# Editing a minibinder against a Streptomyces RNA pyrophosphohydrolase

The target was an RNA pyrophosphohydrolase from Streptomyces, possibly one domain of the full protein. The starting design was a helical minibinder of 66 residues.

Target sequence: MTDLLPTAEWLASLPQVVAVGAMLVTDEDGLMLLVKANYGSATWQFPGGMLDLGEYPTVCAERELAEETGLTCQAAGLLAVMWHIPKESTGGRAVVQFLFDGGRVPASTSVRLQTSELSEARWVRMAEAMTLLDAKRGAWLEAALAAQRGESVRLVAR

Starting binder: MWEEVNAILKKYLGEKEDKLILQMIMELWEKRGGGGVTDQDVRDHVSIFSEPDADDVVEEVMAVLR

Structure prediction before any mutation:
Amino acid sequence: MTDLLPTAEWLASLPQVVAVGAMLVTDEDGLMLLVKANYGSATWQFPGGMLDLGEYPTVCAERELAEETGLTCQAAGLLAVMWHIPKESTGGRAVVQFLFDGGRVPASTSVRLQTSELSEARWVRMAEAMTLLDAKRGAWLEAALAAQRGESVRLVAR
Amino acid sequence: MWEEVNAILKKYLGEKEDKLILQMIMELWEKRGGGGVTDQDVRDHVSIFSEPDADDVVEEVMAVLR
Repeated sequence: MTDLLPTAEWLASLPQVVAVGAMLVTDEDGLMLLVKANYGSATWQFPGGMLDLGEYPTVCAERELAEETGLTCQAAGLLAVMWHIPKESTGGRAVVQFLFDGGRVPASTSVRLQTSELSEARWVRMAEAMTLLDAKRGAWLEAALAAQRGESVRLVAR
Repeated sequence: MWEEVNAILKKYLGEKEDKLILQMIMELWEKRGGGGVTDQDVRDHVSIFSEPDADDVVEEVMAVLR
């Protein structure tokens, strides 16, 4: 007992990872759902966000999709992982982002946008997605589509 | 000081992300004895969630932290 750290102190000494769950939703025409932030440079992203305490990544991706777009899609499988490489300046903390397959929805499916944080939702083809997404999210999408075609799930490290 | 940094981060990052990045920068500041946070340090933090905003955030945050 004298060699044990207090539980909180010991937990704080472990490597820390912040996790994000995100969803790739496609429609029956093969278009993919992206959302646009209403803050900063108004970046385009997949629907998603940080895990709540105790939440599984699939549950997070489903919850965030519903909150941001009103869509209730189940996470069917992992397509790709994006890993932000930890640095000393960030305390050695990693950020891991899971992109799950949200399956297909009917063409012309309506989105109920969370306007407190988002300005737009758009169904896009691959070519447009690659123009809207930043380089790391573009690489993440490429890995996800490869996984949909039956290739291995990739870890994209940036 | 930290209210100003918070306002800047809120302008560029999502609601949970802004708080996370703020806390991480504050932690780094404290670890370095109440200073010593550089342009690259701030860039490292912001680029976790937004590479396109990194230059602007670095400029605005470092104007406060200097």

The target's site combined strand residues (V18, M50, H84, V95) with loops bearing G40 and S41, K87 through R93, and E117. Helices contributed K136 and R137. The binder met this surface mainly with its second and third helices.

All structures and binding effects here were computed and would need experiments to confirm them. Every edit was made in the binder, and each candidate was compared with the running best, initially the starting design.

## Candidate 1: E15R

Binder E15, in helix 2, made a backbone hydrogen bond to target E117 while placing two negative charges close together. With arginine there, predicted binding was essentially unchanged.

R15 formed salt bridges with target E67 and E117 but approached the positive R63, which may have offset the gain. The edit was not kept.

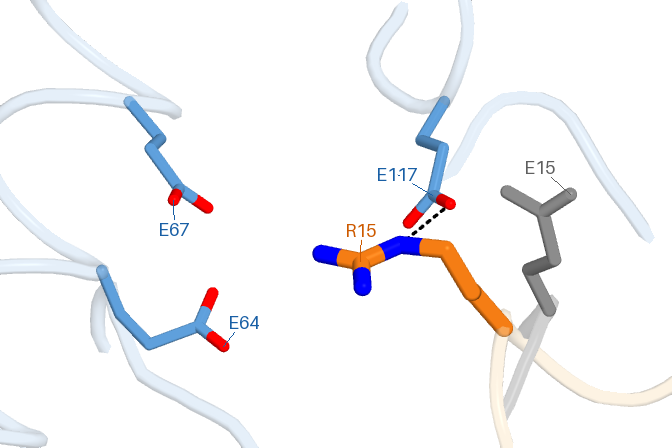
E15R beside target E64, E67 and E117, with the old side chain gray, the new one orange and target residues blue. Here and below, any dashes link polar atoms that lie close in one sampled model; some don't hold up in repeat predictions, and the text doesn't count them.

## Candidate 2: D44N and I48F

In binder helix 3, D44 formed a salt bridge with target K87 and a hydrogen bond to S89. Binder I48 rested against target H84 and V95 and made a backbone hydrogen bond to K136. Predicted affinity was far lower.

No reliable bound structure emerged. Asparagine lacks the charge for a salt bridge, and phenylalanine may have been too bulky, but the two effects could not be separated.

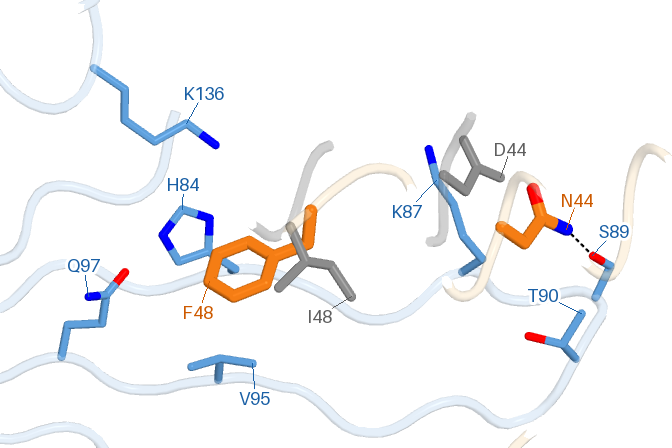
I48F and D44N near target H84, K87, S89 and V95.

## Candidate 3: E15A and D44Q

These edits removed the binder's acids beside target E117 and K87, respectively. The candidate came out behind in the prediction.

Its placement on the target was uncertain. Neutral glutamine could not reproduce the charge pairing with target K87, a possible cost, though the alanine may also have contributed.

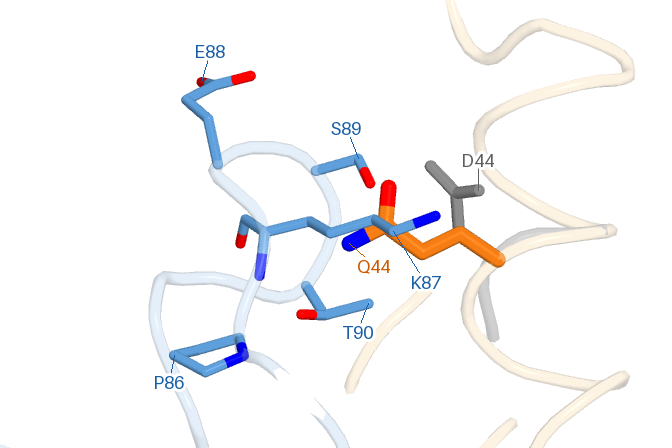
D44Q laid onto the earlier design's pose, near target K87, E88 and S89.

## Candidate 4: E15R and R32F

The arginine edit beside target E117 was combined with replacement of binder R32, a helix 2 residue salt-bridged to target E88. Predicted binding was sharply reduced.

The model gave no dependable complex. Since E15R alone had been neutral, R32F was the likelier cause, perhaps because it offered a hydrophobic ring to an acid that had been paired with a positive charge.

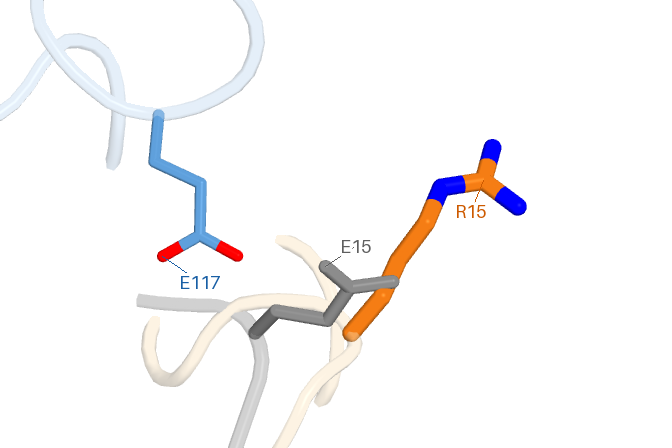
E15R beside target E117.

## Candidate 5: Y12N, L13I and L20I

Binder Y12, in helix 1, lay against target G40, and the loop residue L13 grazed Y39. In helix 2, binder L20 contacted target V18 and M50. Together the edits were expected to reduce affinity greatly.

The binding mode was unresolved. Asparagine offers less surface than tyrosine, and isoleucine branches closer to the backbone than leucine, so packing may have suffered at several places.

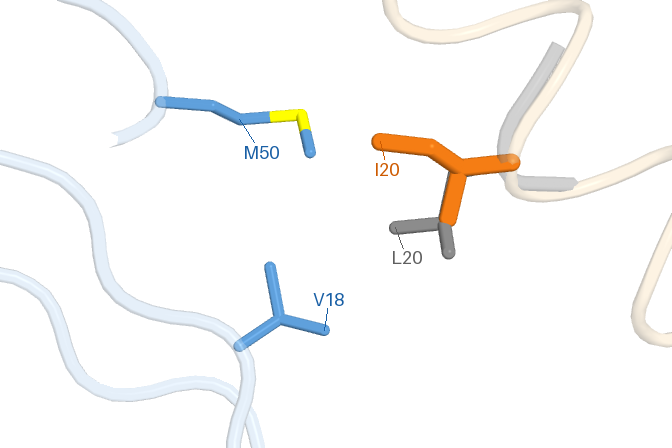
L20I laid onto the earlier design's pose, beside target V18 and M50.

## Candidate 6: L20I, D41L and E51K

Binder L20 sat against target V18 and M50, binder D41 in helix 3 touched target S89, and binder E51 in helix 4 just reached target K136. This combination underperformed in silico.

Its contacts could not be read reliably. L20I, shared with the previous candidate, was a suspect, but a lysine near target K136 could also have introduced repulsion.

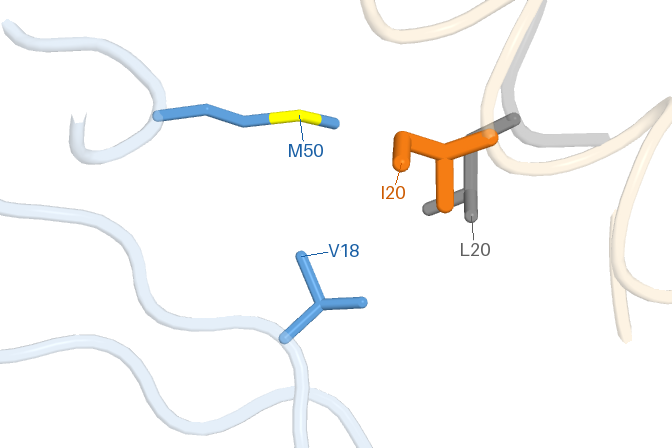
L20I beside target V18 and M50.

## Candidate 7: G36N

Binder G36 lay in a loop with no persistent contact to the target. The edit left predicted affinity about the same.

N36 also stayed clear of the target, consistent with a tolerant position, although binder L20 lost its contact with target M50. The starting design remained the running best.

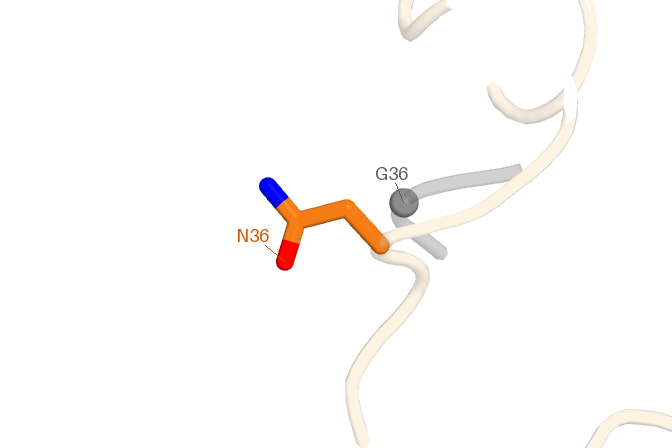
G36N, with no target residue close enough to be drawn.

## Candidate 8: L13M and D41S

Binder L13 only brushed target Y39, while binder D41 leaned on target S89. Predicted binding showed no appreciable change.

M13 remained marginal, and S41 of the binder lightly touched target E88. Binder M24, D44 and H45 gained contact with target P86, while M24 left target T90 and D44 lost its bonds to target K87 and S89. New packing may have compensated, suggesting that those bonds were not indispensable. Neither edit was kept.

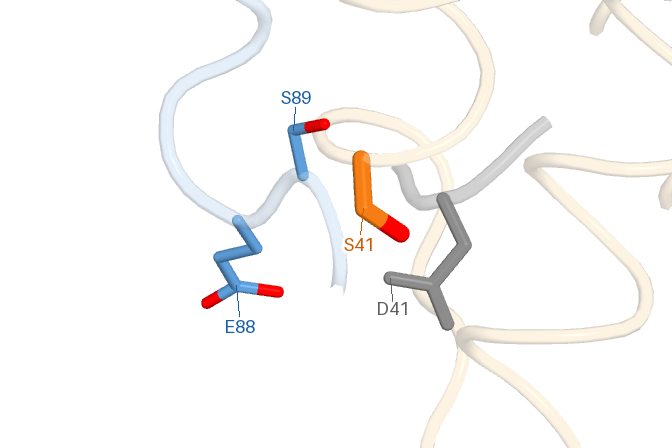
D41S near target E88 and S89.

## Candidate 9: G14P and I48V

The binder's loop residue G14 lay at the fringe of target Y39 and E117, and binder I48 fitted against target H84 and V95. Predicted affinity was lower.

No trustworthy arrangement was found. Proline may have strained the loop, or the shorter valine may have left a gap against the target's strands.

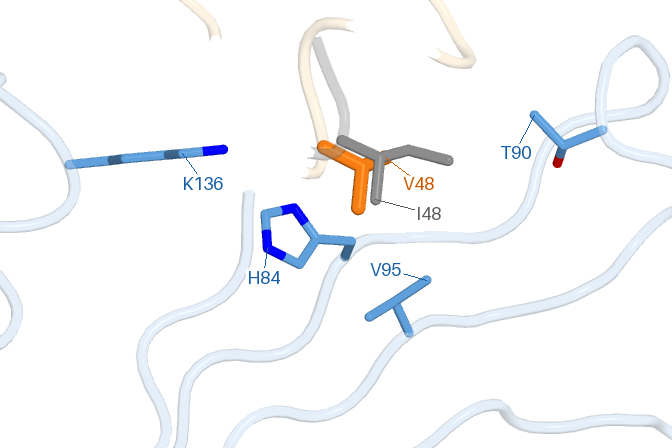
I48V near target H84, T90, V95 and K136.

## Candidate 10: E4K and S50N

Binder E4, in helix 1, had no lasting target contact, and binder S50, in a loop, only skimmed target T43. Predicted binding was greatly improved, and this candidate became the running best.

Neither new side chain gained a contact. Elsewhere, binder M24 moved from target T90 to P86, binder D44 traded packing against target K87 for P86, and binder E27 reached target T90. Binder K16 no longer crowded the like-charged target R63. These shifts did not clearly explain so large a gain, and neither edit could be credited alone.

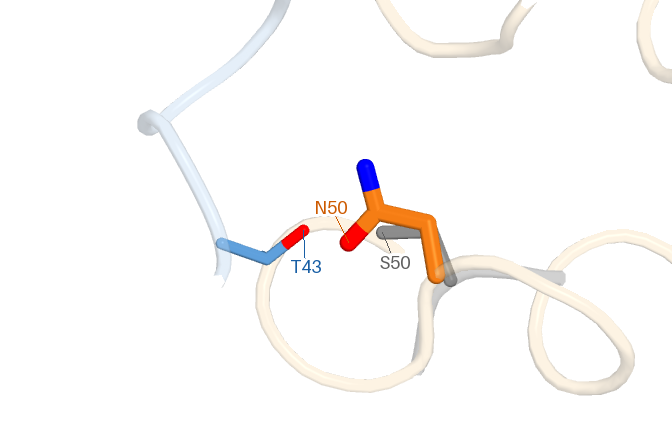
S50N beside target T43.

## Candidate 11: Y12Q, R32Y and F49I

Binder Y12 lay on target G40, and binder R32 paired with target E88. Binder F49, in helix 3, contacted target M50 and V95 and made a backbone hydrogen bond to R137. The candidate fell far behind in the prediction.

The complex could not be modelled with confidence. Losing the aromatic rings or the salt bridge could each have mattered, and earlier candidates altering binder Y12 or R32 had also fared poorly.

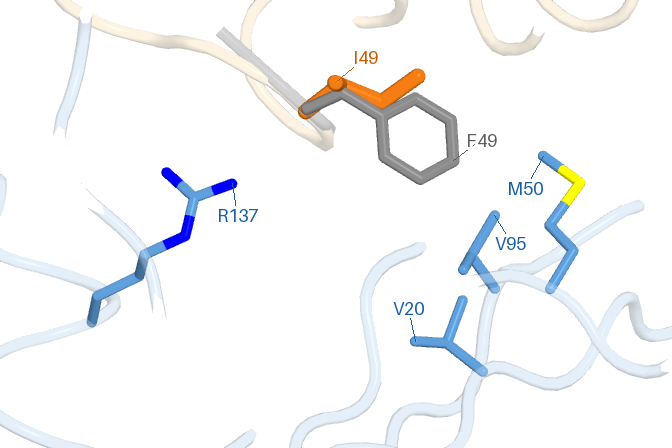
F49I laid onto the earlier design's pose, near target V20, M50, V95 and R137.

## Candidate 12: M26Q and F49W

Binder M26, in helix 2, made no regular target contact, whereas binder F49 rested on target M50 and V95. Predicted binding was reduced.

Q26 stayed out of the interface. W49 extended to target V18 and V20 but lacked the backbone hydrogen bond to R137. Binder M24 and D44 left target P86, and binder K16 again approached target R63, suggesting that the larger ring had shifted the binder.

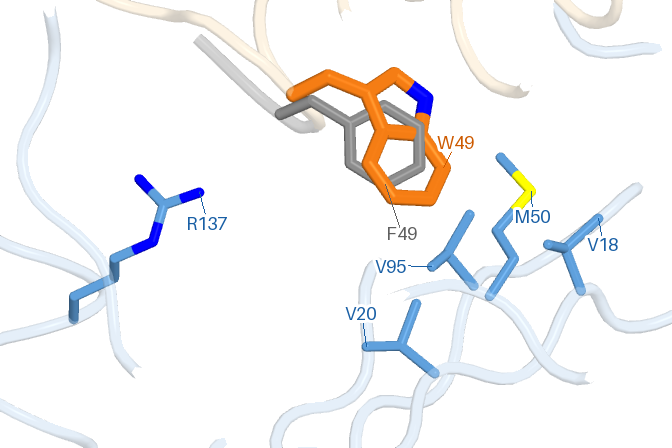
F49W among target V18, V20, M50, V95 and R137.

## Candidate 13: F49W

Here the only edit was at binder F49, the ring against target M50 and V95. On its own, tryptophan underperformed in silico.

W49 again reached target V18 and V20, this time keeping the hydrogen bond to R137, so loss of that bond was not the explanation. The same contacts with target P86 disappeared, and the repulsion near R63 returned. Extra hydrophobic contact apparently came at the expense of the overall fit.

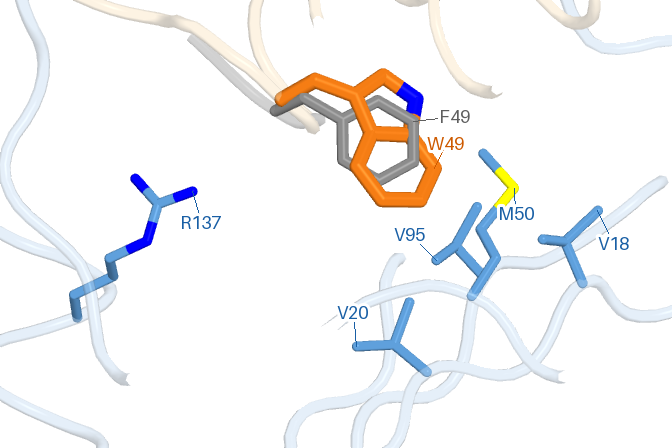
F49W alone among target V18, V20, M50, V95 and R137.

## Candidate 14: E15R

In the running best, which carried E4K and S50N, binder E15 still sat near the like-charged target E117. The reversal was now expected to enhance affinity, and it was carried forward.

R15 formed a salt bridge with target E117 without the approach to R63 seen in candidate 1. That difference may explain why the same edit was neutral in one background and helpful in another.

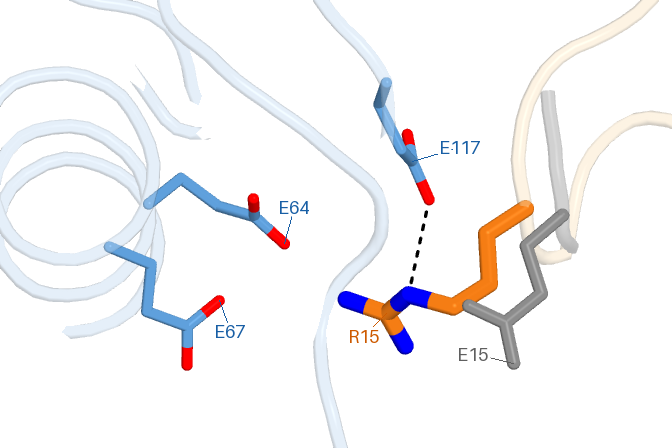
E15R near target E64, E67 and E117.

## Candidate 15: D18T, G36N and H45V

Binder D18, in helix 2, and G36, in a loop, had no stable target contacts. Binder H45, in helix 3, touched target P86. The candidate came out ahead in the prediction and became the running best.

T18 and N36 remained off the interface, while V45 settled against target S89 and T90. Binder M24 returned from target P86 to T90, binder L28 contacted target S89, and binder K31 paired with target E88, although binder R15 lost its salt bridge. A compact valine may have suited this loop, but its contribution was not isolated.

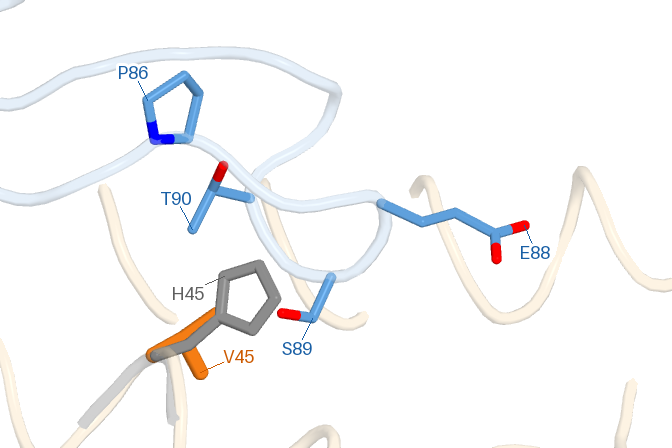
H45V near target P86, E88, S89 and T90.

## Candidate 16: L20F and V45T

Binder L20 contacted target V18 and M50, and binder V45 lay against target S89 and T90. Predicted affinity was lower, so both edits were discarded.

F20 kept target V18 but exchanged M50 for R93 and V95, and binder F49 also lost target M50. The more polar T45 retained only target S89. Weaker packing at either place may have outweighed gains such as a hydrogen bond from binder K16 to the backbone of target M50.

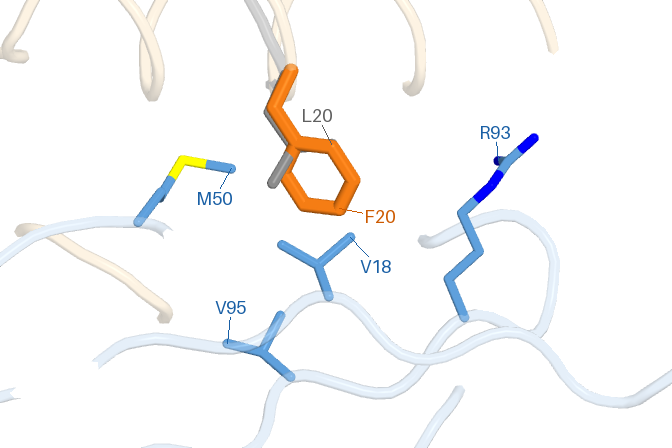
L20F among target V18, M50, R93 and V95.

## The final design

Candidate 15 was the best overall, with a confidently modelled interface and much higher predicted affinity than the start. It carried E4K, E15R, D18T, G36N, H45V and S50N.

Final binder: MWEKVNAILKKYLGRKETKLILQMIMELWEKRGGGNVTDQDVRDVVSIFNEPDADDVVEEVMAVLR

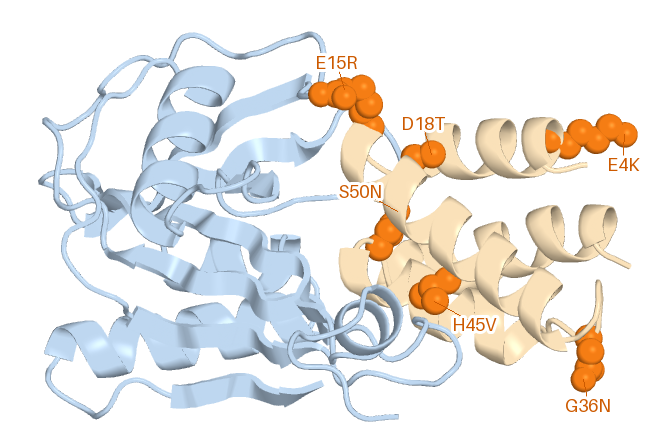
The final complex, with the target pale blue, the binder pale orange and side chains differing from the start as orange spheres.

## What the predictions favored

The predictions favored a closely fitted hydrophobic center: binder L20 against target V18 and M50, binder I48 against target H84 and V95, and binder F49 against target M50 and V95. Every candidate that resized or reshaped these side chains lost ground, although only F49W was tested alone.

Along the target's K87 to R93 loop, the preferred design supplied complementary charges. Binder K31 and R32 faced target E88, binder D44 faced target K87, and binder E27 faced target R93, with a compact valine at binder position 45. Binder K16 paired with target D52, and binder K11 and D53 hydrogen-bonded to target G40 and S41. Arginine at binder position 15 was favored in one background, though its salt bridge did not persist.

The results argued against tryptophan at binder position 49 and, less directly, against removing the charges at 32 and 44 or the ring at 12. They also favored the E4K and S50N pair, a gain that direct contacts did not explain.